Engineer: The target is a CooT family nickel-binding protein from Chloroflexota.

Target sequence: MCLSNIFYVDSNGQQQEVMRDVAWMEAHDNGFLFVGLLGEQKFVQGEVRTIDFMDKHSVVLGVNIARHEQVSHASF

Starting nanobody, numbered sequentially along its chain: DVQLVESGGGLVQAGGSLRVSCAASGRTSSIGFMGWFRQAPGKEREFVAAIYWNGDLTYYADSVKGRFTISRDSAKNTVYLQMNSLKPEDTAVYYCAAILQRPVMTLTGAGSYDYWGQGTQVTVSS

Predicted starting complex, target first:
Amino acid sequence: MCLSNIFYVDSNGQQQEVMRDVAWMEAHDNGFLFVGLLGEQKFVQGEVRTIDFMDKHSVVLGVNIARHEQVSHASF
Amino acid sequence: DVQLVESGGGLVQAGGSLRVSCAASGRTSSIGFMGWFRQAPGKEREFVAAIYWNGDLTYYADSVKGRFTISRDSAKNTVYLQMNSLKPEDTAVYYCAAILQRPVMTLTGAGSYDYWGQGTQVTVSS
């Protein structure tokens, strides 16, 4: 049974694996702390984009979406 | 272009306390996390503690939780490691290190830190 794996999507849209076999995730104002089974700790800045609980057991993070992009969206 | 200088190491008896300091200078606004590592003779450098430069987030190795406290004084660009209930096993050279701000910062891996101090010796006698 797999533990969760963490991925990060950069500003170019490229996805990179950040961490495998994560045992703990903790939210903070500027990002997330991840703790692995063997005590590795990584801090990842960004927003959660997807969490797949069933198939991939993954968390995908990415850069924060700029509010300017939302304002420029045309409504119909 | 970040300089780190440790101070405050010394000899202390088991059960005692000691505080080490790390003064940062240069482009300190680029720092994401500051960390403490230690290296005992014949051993690899191991993670001790880390603190977010612009906040109150702190992280510790299991071996020091409850005994050590990392803190910072942002006005002085200085990070402290308060070491209480010291044991002979805590004897090591203690290194201050900095990770530059980036989207993913690995706190526990020495190879992820961009700048290092020269170290300060802490010796705990039984």

All structures and binding changes here are computed predictions, not measurements.

The first variant combines p.Tyr59Asn and p.Leu107Arg. Binder Tyr59, in CDR2, hydrogen-bonds to target His28 and rests on Leu33, while CDR3's Leu107 lies against target Gln41 and pairs with its backbone. Does this variant lose affinity?

Analyst: Yes, a large loss is predicted. No reliable binding arrangement emerges, so contacts cannot show which mutation is responsible. The starting design remains the template, the base for further mutations.

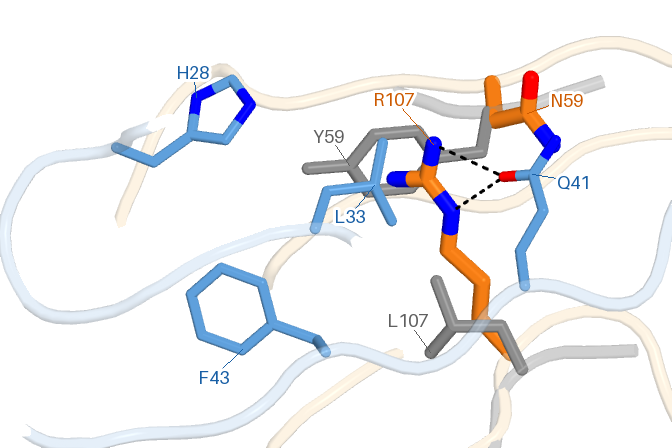
Mutations p.Tyr59Asn and p.Leu107Arg, with old side chains gray, new ones orange, and target His28, Leu33, Gln41 and Phe43 blue. Dashes in these pictures mark polar contacts in a single prediction; the text counts only contacts that most of the models share.

Engineer: In CDR3, Pro103 touches target Tyr8 and pairs with the Gln45 backbone, and Thr106 meets target Lys42. Would p.Pro103Phe with p.Thr106Val compromise the binder's hold?

Analyst: Yes, the predicted hold is far weaker. The complex is too uncertain to offer a structural explanation.

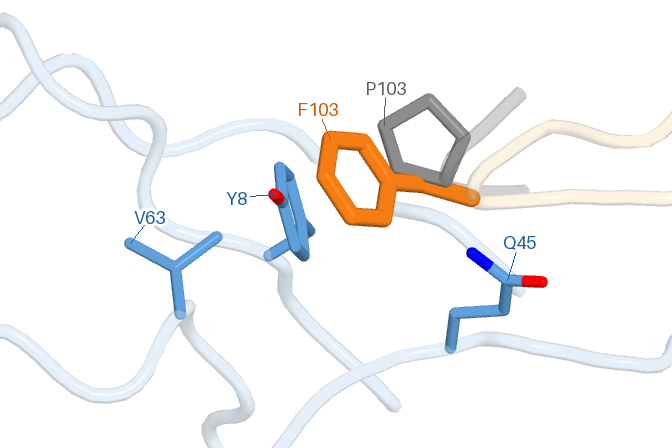
Mutation p.Pro103Phe beside target Tyr8, Gln45 and Val63.

Engineer: Would p.Tyr52Arg with p.Val104Ile strengthen the grip? CDR2's Tyr52 hydrogen-bonds to target Asn30, and CDR3's Val104 sits against target Val18 and Val44.

Analyst: Yes, modelled binding strengthens, and this becomes the template. Arg52 keeps the bond to target Asn30, forms a salt bridge with Asp29 and leans on Phe43. Ile104 retains both valine contacts and reaches target Tyr8 and Gln16. Charge pairing and a better-filled hydrophobic patch may both help, although binder Tyr59 loses its bond to target His28.

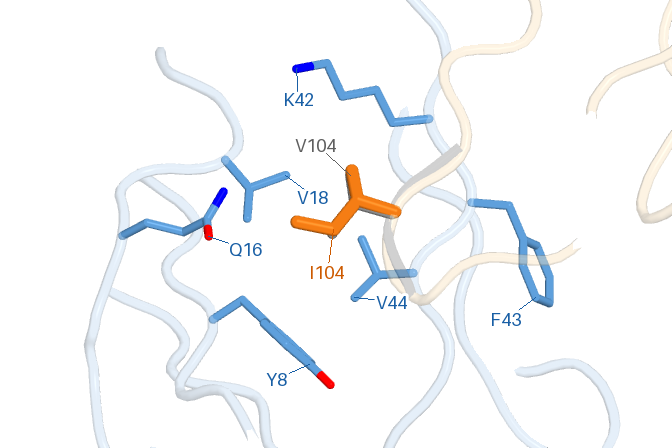
Mutation p.Val104Ile among target Tyr8, Gln16, Val18 and Val44.

Engineer: Binder Met105 pairs with the backbone of target Phe43 and lies against Gln45. Does the p.Met105Trp variant lose affinity?

Analyst: Yes, predicted affinity falls. Trp105 keeps the backbone pairing but rests on target Phe43 instead. Despite new hydrogen bonds elsewhere, the binder loses Arg52's salt bridge and bonds from Arg102 and Thr108, suggesting that the bulky ring unsettles its surroundings.

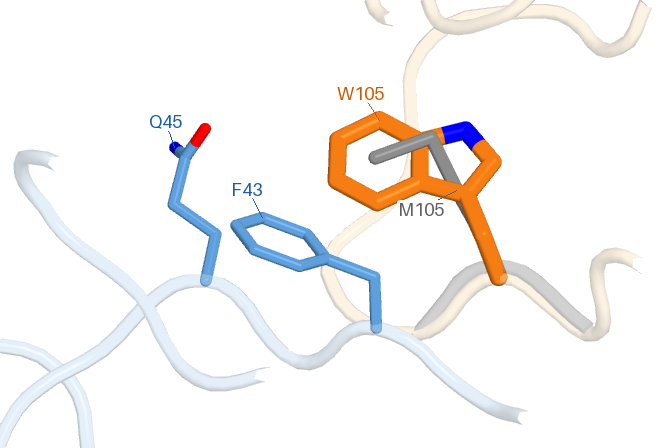
Mutation p.Met105Trp with target Phe43 and Gln45.

Engineer: Would p.Pro103Phe with p.Thr106Asn compromise the hold? The template's proline still meets target Tyr8 and Gln45, and its threonine meets target Lys42.

Analyst: Yes, the hold is expected to loosen. Both replacements keep those contacts, and Phe103 also reaches target Val63, but binder Arg52 loses its salt bridge. The ring may shift how the binder sits, though its effect cannot be separated from the asparagine's.

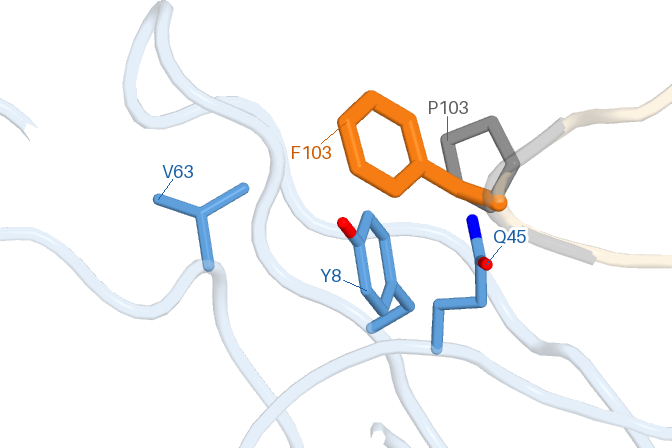
Mutation p.Pro103Phe near target Tyr8, Gln45 and Val63.

Engineer: Binder Ile104 touches target Tyr8, Gln16, Val18 and Val44, with Thr106 against target Lys42. Would p.Ile104Tyr plus p.Thr106Ser strengthen the grip?

Analyst: No, the computed grip weakens. Tyr104 stays on that patch and hydrogen-bonds to target Gln16, and Ser106 still meets target Lys42. However, binder Arg52's salt bridge and Met105's contact with target Gln45 disappear, perhaps because the larger tyrosine displaces the loop.

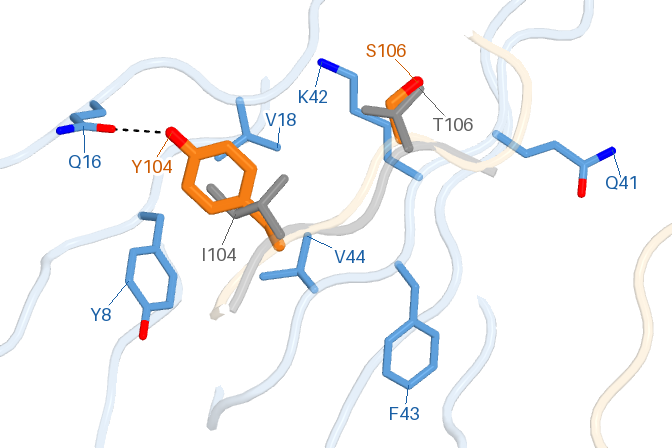
Mutations p.Ile104Tyr and p.Thr106Ser with target Tyr8, Gln16, Val18, Lys42 and Val44.

Engineer: CDR2's Leu57 lies against target His28 and Phe43. Does the p.Leu57Gln variant lose affinity?

Analyst: No, it gains predicted affinity and becomes the template. Gln57 stays against target His28 and hydrogen-bonds to Asp29. Binder Arg52 gains a bond to the target's His28 backbone, and the backbone of framework Tyr60 gains one to target Gln41, although some CDR3 contact with target Gln45 goes. An amide probably suits this polar loop better than leucine does.

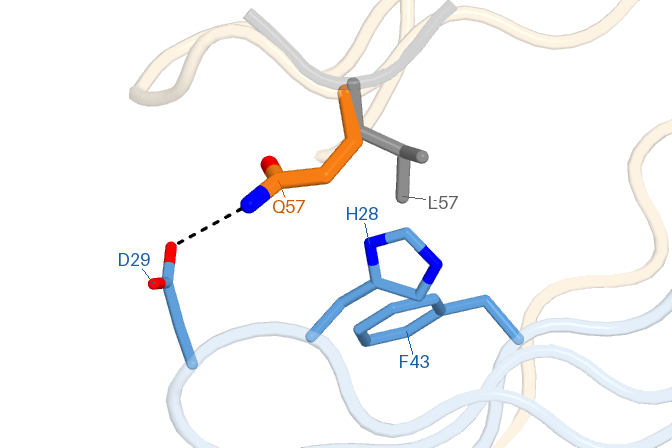
Mutation p.Leu57Gln beside target His28, Asp29 and Phe43.

Engineer: Would p.Tyr59Phe with p.Thr106Asp compromise the hold? Tyr59 now touches only target Leu33, and Thr106 remains against target Lys42.

Analyst: Unlikely; the hold is predicted to tighten, so both join the template. Phe59 contacts target His28, Leu33 and Phe43, while Asp106 touches target Lys42 without forming a salt bridge. Dropping a hydroxyl that no longer bonds to the target may let the ring settle more snugly. The gain comes even though Arg52's salt bridge and Gln57's hydrogen bond to target Asp29 are lost, with Arg52 bonding to that residue's backbone instead.

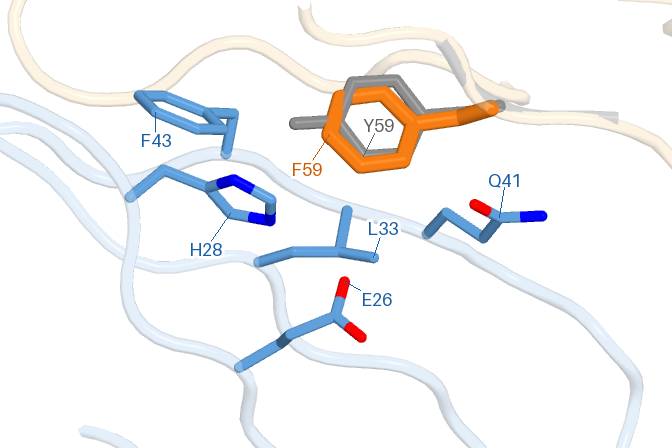
Mutation p.Tyr59Phe among target His28, Leu33 and Phe43.

Engineer: Binder Arg102 only grazes target Gln45, while Pro103 pairs with that residue's backbone and rests on target Tyr8. Would p.Arg102Lys with p.Pro103Val strengthen the grip?

Analyst: No, modelled binding stays roughly where it is, and the template is unchanged. Val103 reproduces proline's contacts and Lys102's backbone bonds to target Gln45, but Ile104 slips off target Tyr8. Proline's ring itself seems dispensable here.

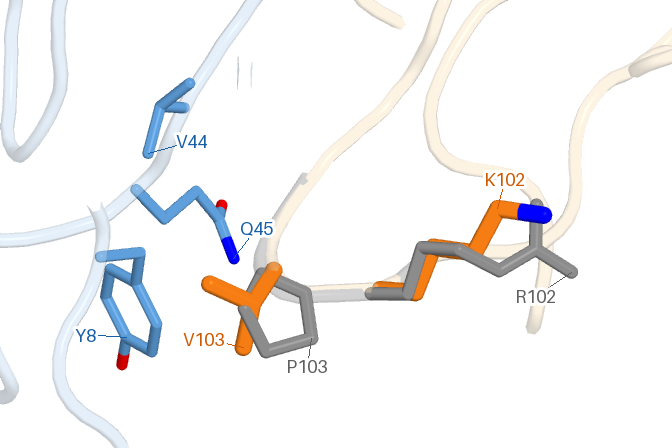
Mutations p.Arg102Lys and p.Pro103Val with target Tyr8, Val44 and Gln45.

Engineer: Does a variant with p.Pro103Ile and p.Ile104Tyr lose affinity? Both existing residues touch target Tyr8, with the proline also meeting Gln45 and the isoleucine Gln16, Val18 and Val44.

Analyst: Yes, computed affinity drops. Ile103 preserves proline's contacts. Tyr104 hydrogen-bonds to target Gln16 but leaves Tyr8, and binder Met105 again parts from target Gln45. Tyrosine may fit this site poorly, though neither variant carrying it isolates the effect.

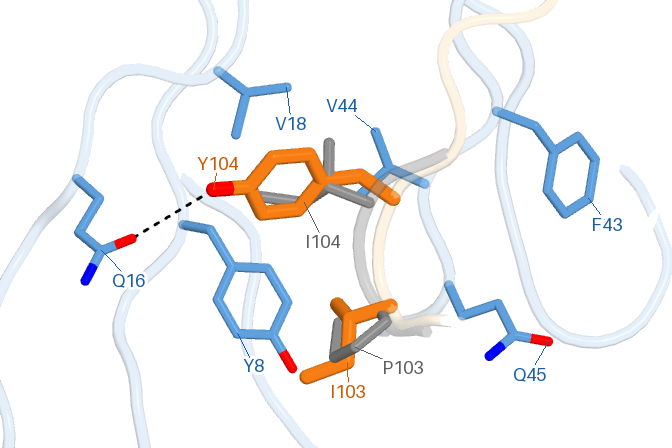
Mutations p.Pro103Ile and p.Ile104Tyr near target Tyr8, Gln16, Val18, Val44 and Gln45.

Engineer: Would p.Ile104Ser with p.Thr108Arg compromise the hold? Ile104 covers the patch around target Val18 and Val44. CDR3's Thr108 touches target Glu40 and Gln41 and hydrogen-bonds to the latter's backbone.

Analyst: Yes, severely, according to the prediction. With no dependable structure, I can only infer that serine leaves the hydrophobic patch uncovered, that arginine is too long for threonine's place, or both.

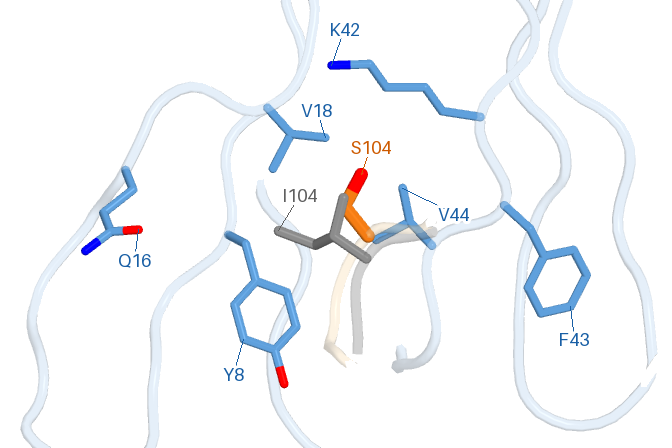
Mutation p.Ile104Ser among target Tyr8, Gln16, Val18 and Val44.

Engineer: Binder Arg52 now bonds to target Gln45 and the Asp29 backbone while leaning on Phe43, and Asp106 meets target Lys42. Would p.Arg52Ile with p.Asp106Trp strengthen the grip?

Analyst: No, a weaker grip is expected. Trp106 still meets target Lys42, but Ile52 merely brushes target Asn30. Losing arginine's reach and hydrogen-bond donors is the likelier cause, though tryptophan could contribute.

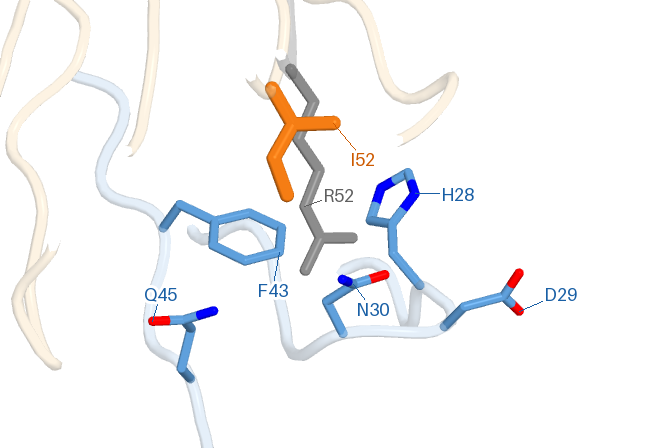
Mutation p.Arg52Ile with target Asp29, Asn30, Phe43 and Gln45.

Engineer: CDR3's Gln101 hydrogen-bonds to target Gln45. Leu107 pairs with the backbone of target Gln41 and touches both it and Phe43. Does p.Gln101Leu with p.Leu107Ala cost affinity?

Analyst: Yes, predicted affinity falls sharply. Leu101 cannot make the side-chain hydrogen bond, and Ala107 keeps only the backbone pairing. Binder Phe59 also leaves target His28 and Phe43, so the replaced side chains may support neighbouring contacts as well as their own.

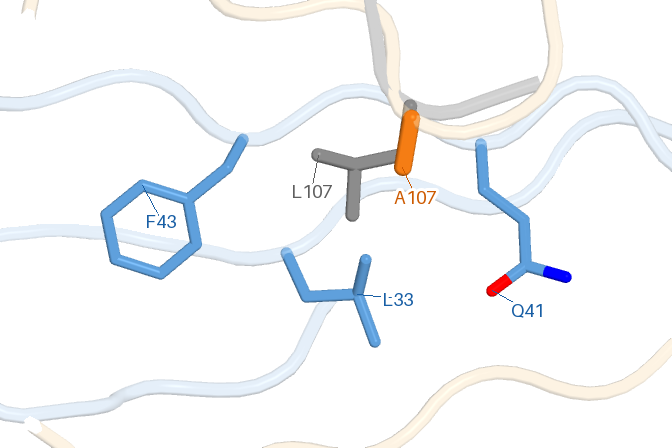
Mutation p.Leu107Ala beside target Leu33, Gln41 and Phe43.

Engineer: Would p.Asp106Gly, removing the side chain that rests on target Lys42, compromise the hold?

Analyst: Unlikely; the modelled hold is about the same, and the template keeps aspartate. Gly106 scarcely reaches target Gln41 or Lys42, so this side chain apparently adds little. That points to Phe59 as the likelier source of the gain when it arrives with Asp106.

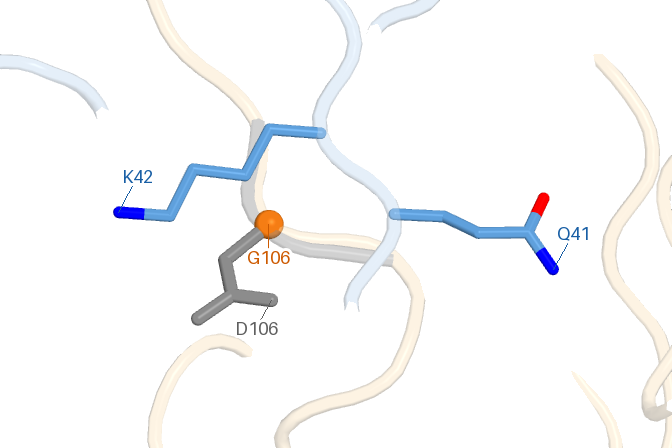
Mutation p.Asp106Gly near target Gln41 and Lys42.

Engineer: Would p.Met105Arg with p.Thr108Ser strengthen the grip? Met105 bonds to the backbone of target Phe43 and touches Gln45, while Thr108 engages target Glu40 and Gln41.

Analyst: No, the computed grip is much weaker. Both positions keep their bonds to the target backbone, and Ser108 adds another. Arg105 touches target Phe43 and bonds to Gln45, which loses its bonds from binder Arg52 and Gln101. The new arginine may compete for that partner, but the contacts do not fully explain so large a drop.

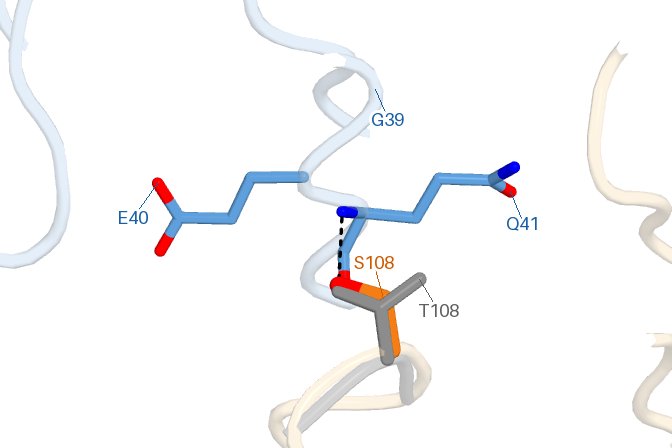
Mutation p.Thr108Ser with target Gly39, Glu40 and Gln41.

Engineer: Does p.Thr108Ile alone lose affinity? It replaces the threonine that touches target Glu40 and Gln41 and bonds to the Gln41 backbone.

Analyst: Yes, a loss is predicted. Ile108 touches the same residues but has no hydroxyl for that bond. Target Gln41 also loses its bond from binder Tyr60 and its packing with binder Leu107. A small hydrogen-bonding side chain probably helps organise this corner.

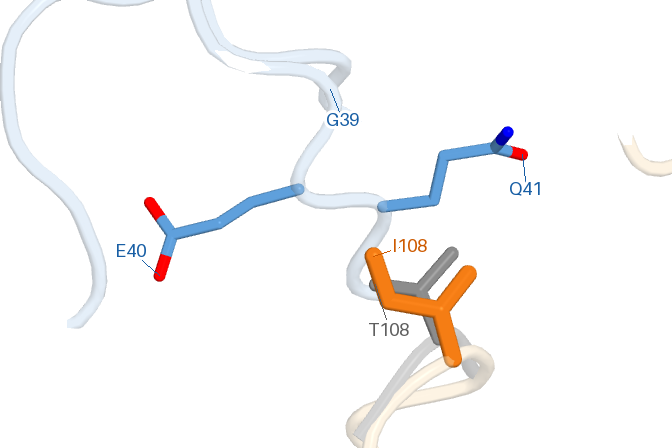
Mutation p.Thr108Ile beside target Gly39, Glu40 and Gln41.

Engineer: Binder Phe59 covers target His28, Leu33 and Phe43, and Leu107 meets target Gln41 and Phe43. Would p.Phe59Ser with p.Leu107Phe compromise the hold?

Analyst: Yes, the expected hold is weaker. Ser59 trades the ring's contacts for a hydrogen bond to target Gln41. Phe107 spreads over target Leu33, Gln41, Lys42 and Phe43 but loses the backbone pairing. Its wider coverage apparently cannot make up for those losses.

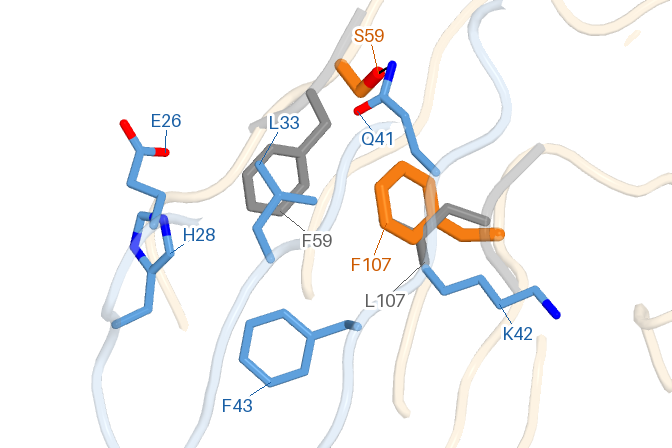
Mutations p.Phe59Ser and p.Leu107Phe among target His28, Leu33, Gln41, Lys42 and Phe43.

Engineer: CDR1's Phe33 rests on target Phe43, and CDR3's Pro103 meets target Tyr8 and Gln45. Would p.Phe33Lys with p.Pro103Arg strengthen the grip?

Analyst: No, predicted binding weakens greatly. Lys33 still touches target Phe43, and Arg103 adds a bond to target Tyr8, yet binder Arg52 loses its contacts with target Asp29, Phe43 and Gln45. Added positive charge might push that arginine away, though neither mutation is isolated.

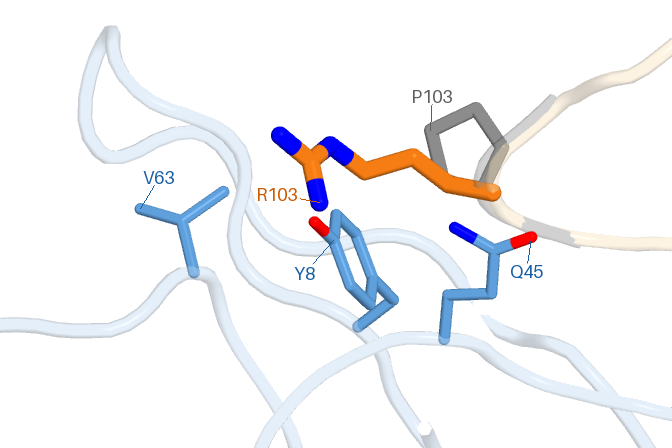
Mutation p.Pro103Arg with target Tyr8, Gln45 and Val63.

Engineer: Does the variant with p.Phe59Ile and p.Thr108Asp lose affinity? It replaces the ring on target His28, Leu33 and Phe43 and the threonine against target Glu40 and Gln41.

Analyst: Yes, the modelled loss is large. Ile59 touches target Leu33 and Gln41 but misses His28 and Phe43. Asp108 keeps the bond to the target backbone but sits against target Glu40. Reduced coverage and neighbouring negative charges could both contribute.

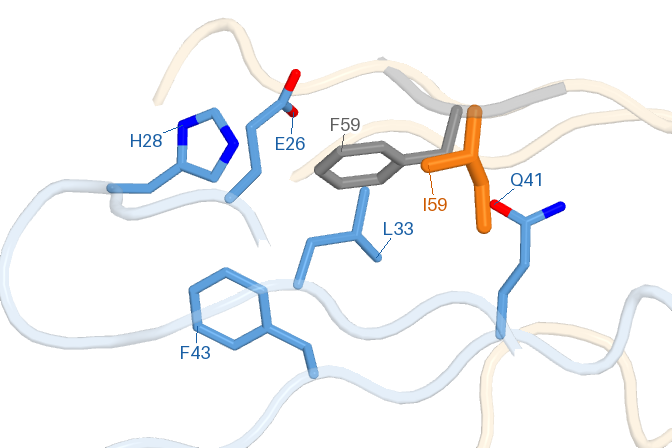
Mutation p.Phe59Ile near target His28, Leu33, Gln41 and Phe43.

Engineer: Which design comes out best overall?

Analyst: The template carrying p.Tyr52Arg, p.Leu57Gln, p.Tyr59Phe, p.Val104Ile and p.Thr106Asp. It is predicted to bind far better than the starting nanobody, with a confidently modelled interface.

Its sequence is: DVQLVESGGGLVQAGGSLRVSCAASGRTSSIGFMGWFRQAPGKEREFVAAIRWNGDQTFYADSVKGRFTISRDSAKNTVYLQMNSLKPEDTAVYYCAAILQRPIMDLTGAGSYDYWGQGTQVTVSS

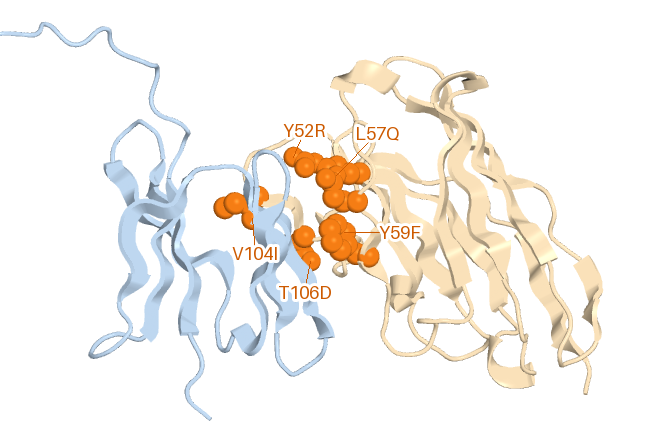
The whole final complex, with the target pale blue, the binder pale orange and side chains that differ from the start as orange spheres.

Engineer: What does this target want from a binder?

Analyst: The predictions favor a CDR3 that runs along the target strand, with binder positions 103, 105 and 107 pairing backbone to backbone with target Gln45, Phe43 and Gln41. Moderate hydrophobic side chains suit that stretch: proline or valine at 103, isoleucine at 104, methionine at 105 and leucine at 107. Binder Gln101 and Thr108 supply flanking hydrogen bonds, while position 106 tolerates even glycine.

Outside CDR3, they favor phenylalanines at binder positions 33 and 59 around target Phe43, a long hydrogen-bond donor such as arginine at 52, and glutamine at 57 beside the target's polar loop.

The clearest things to avoid are tryptophan at binder position 105 and isoleucine at 108. Paired mutations also argue, less directly, against bulky residues at 103 or 104, shrinking 59, 104 or 107, and new charges at 33, 105, 107 or 108. An added contact seems to help little when it displaces those already around it.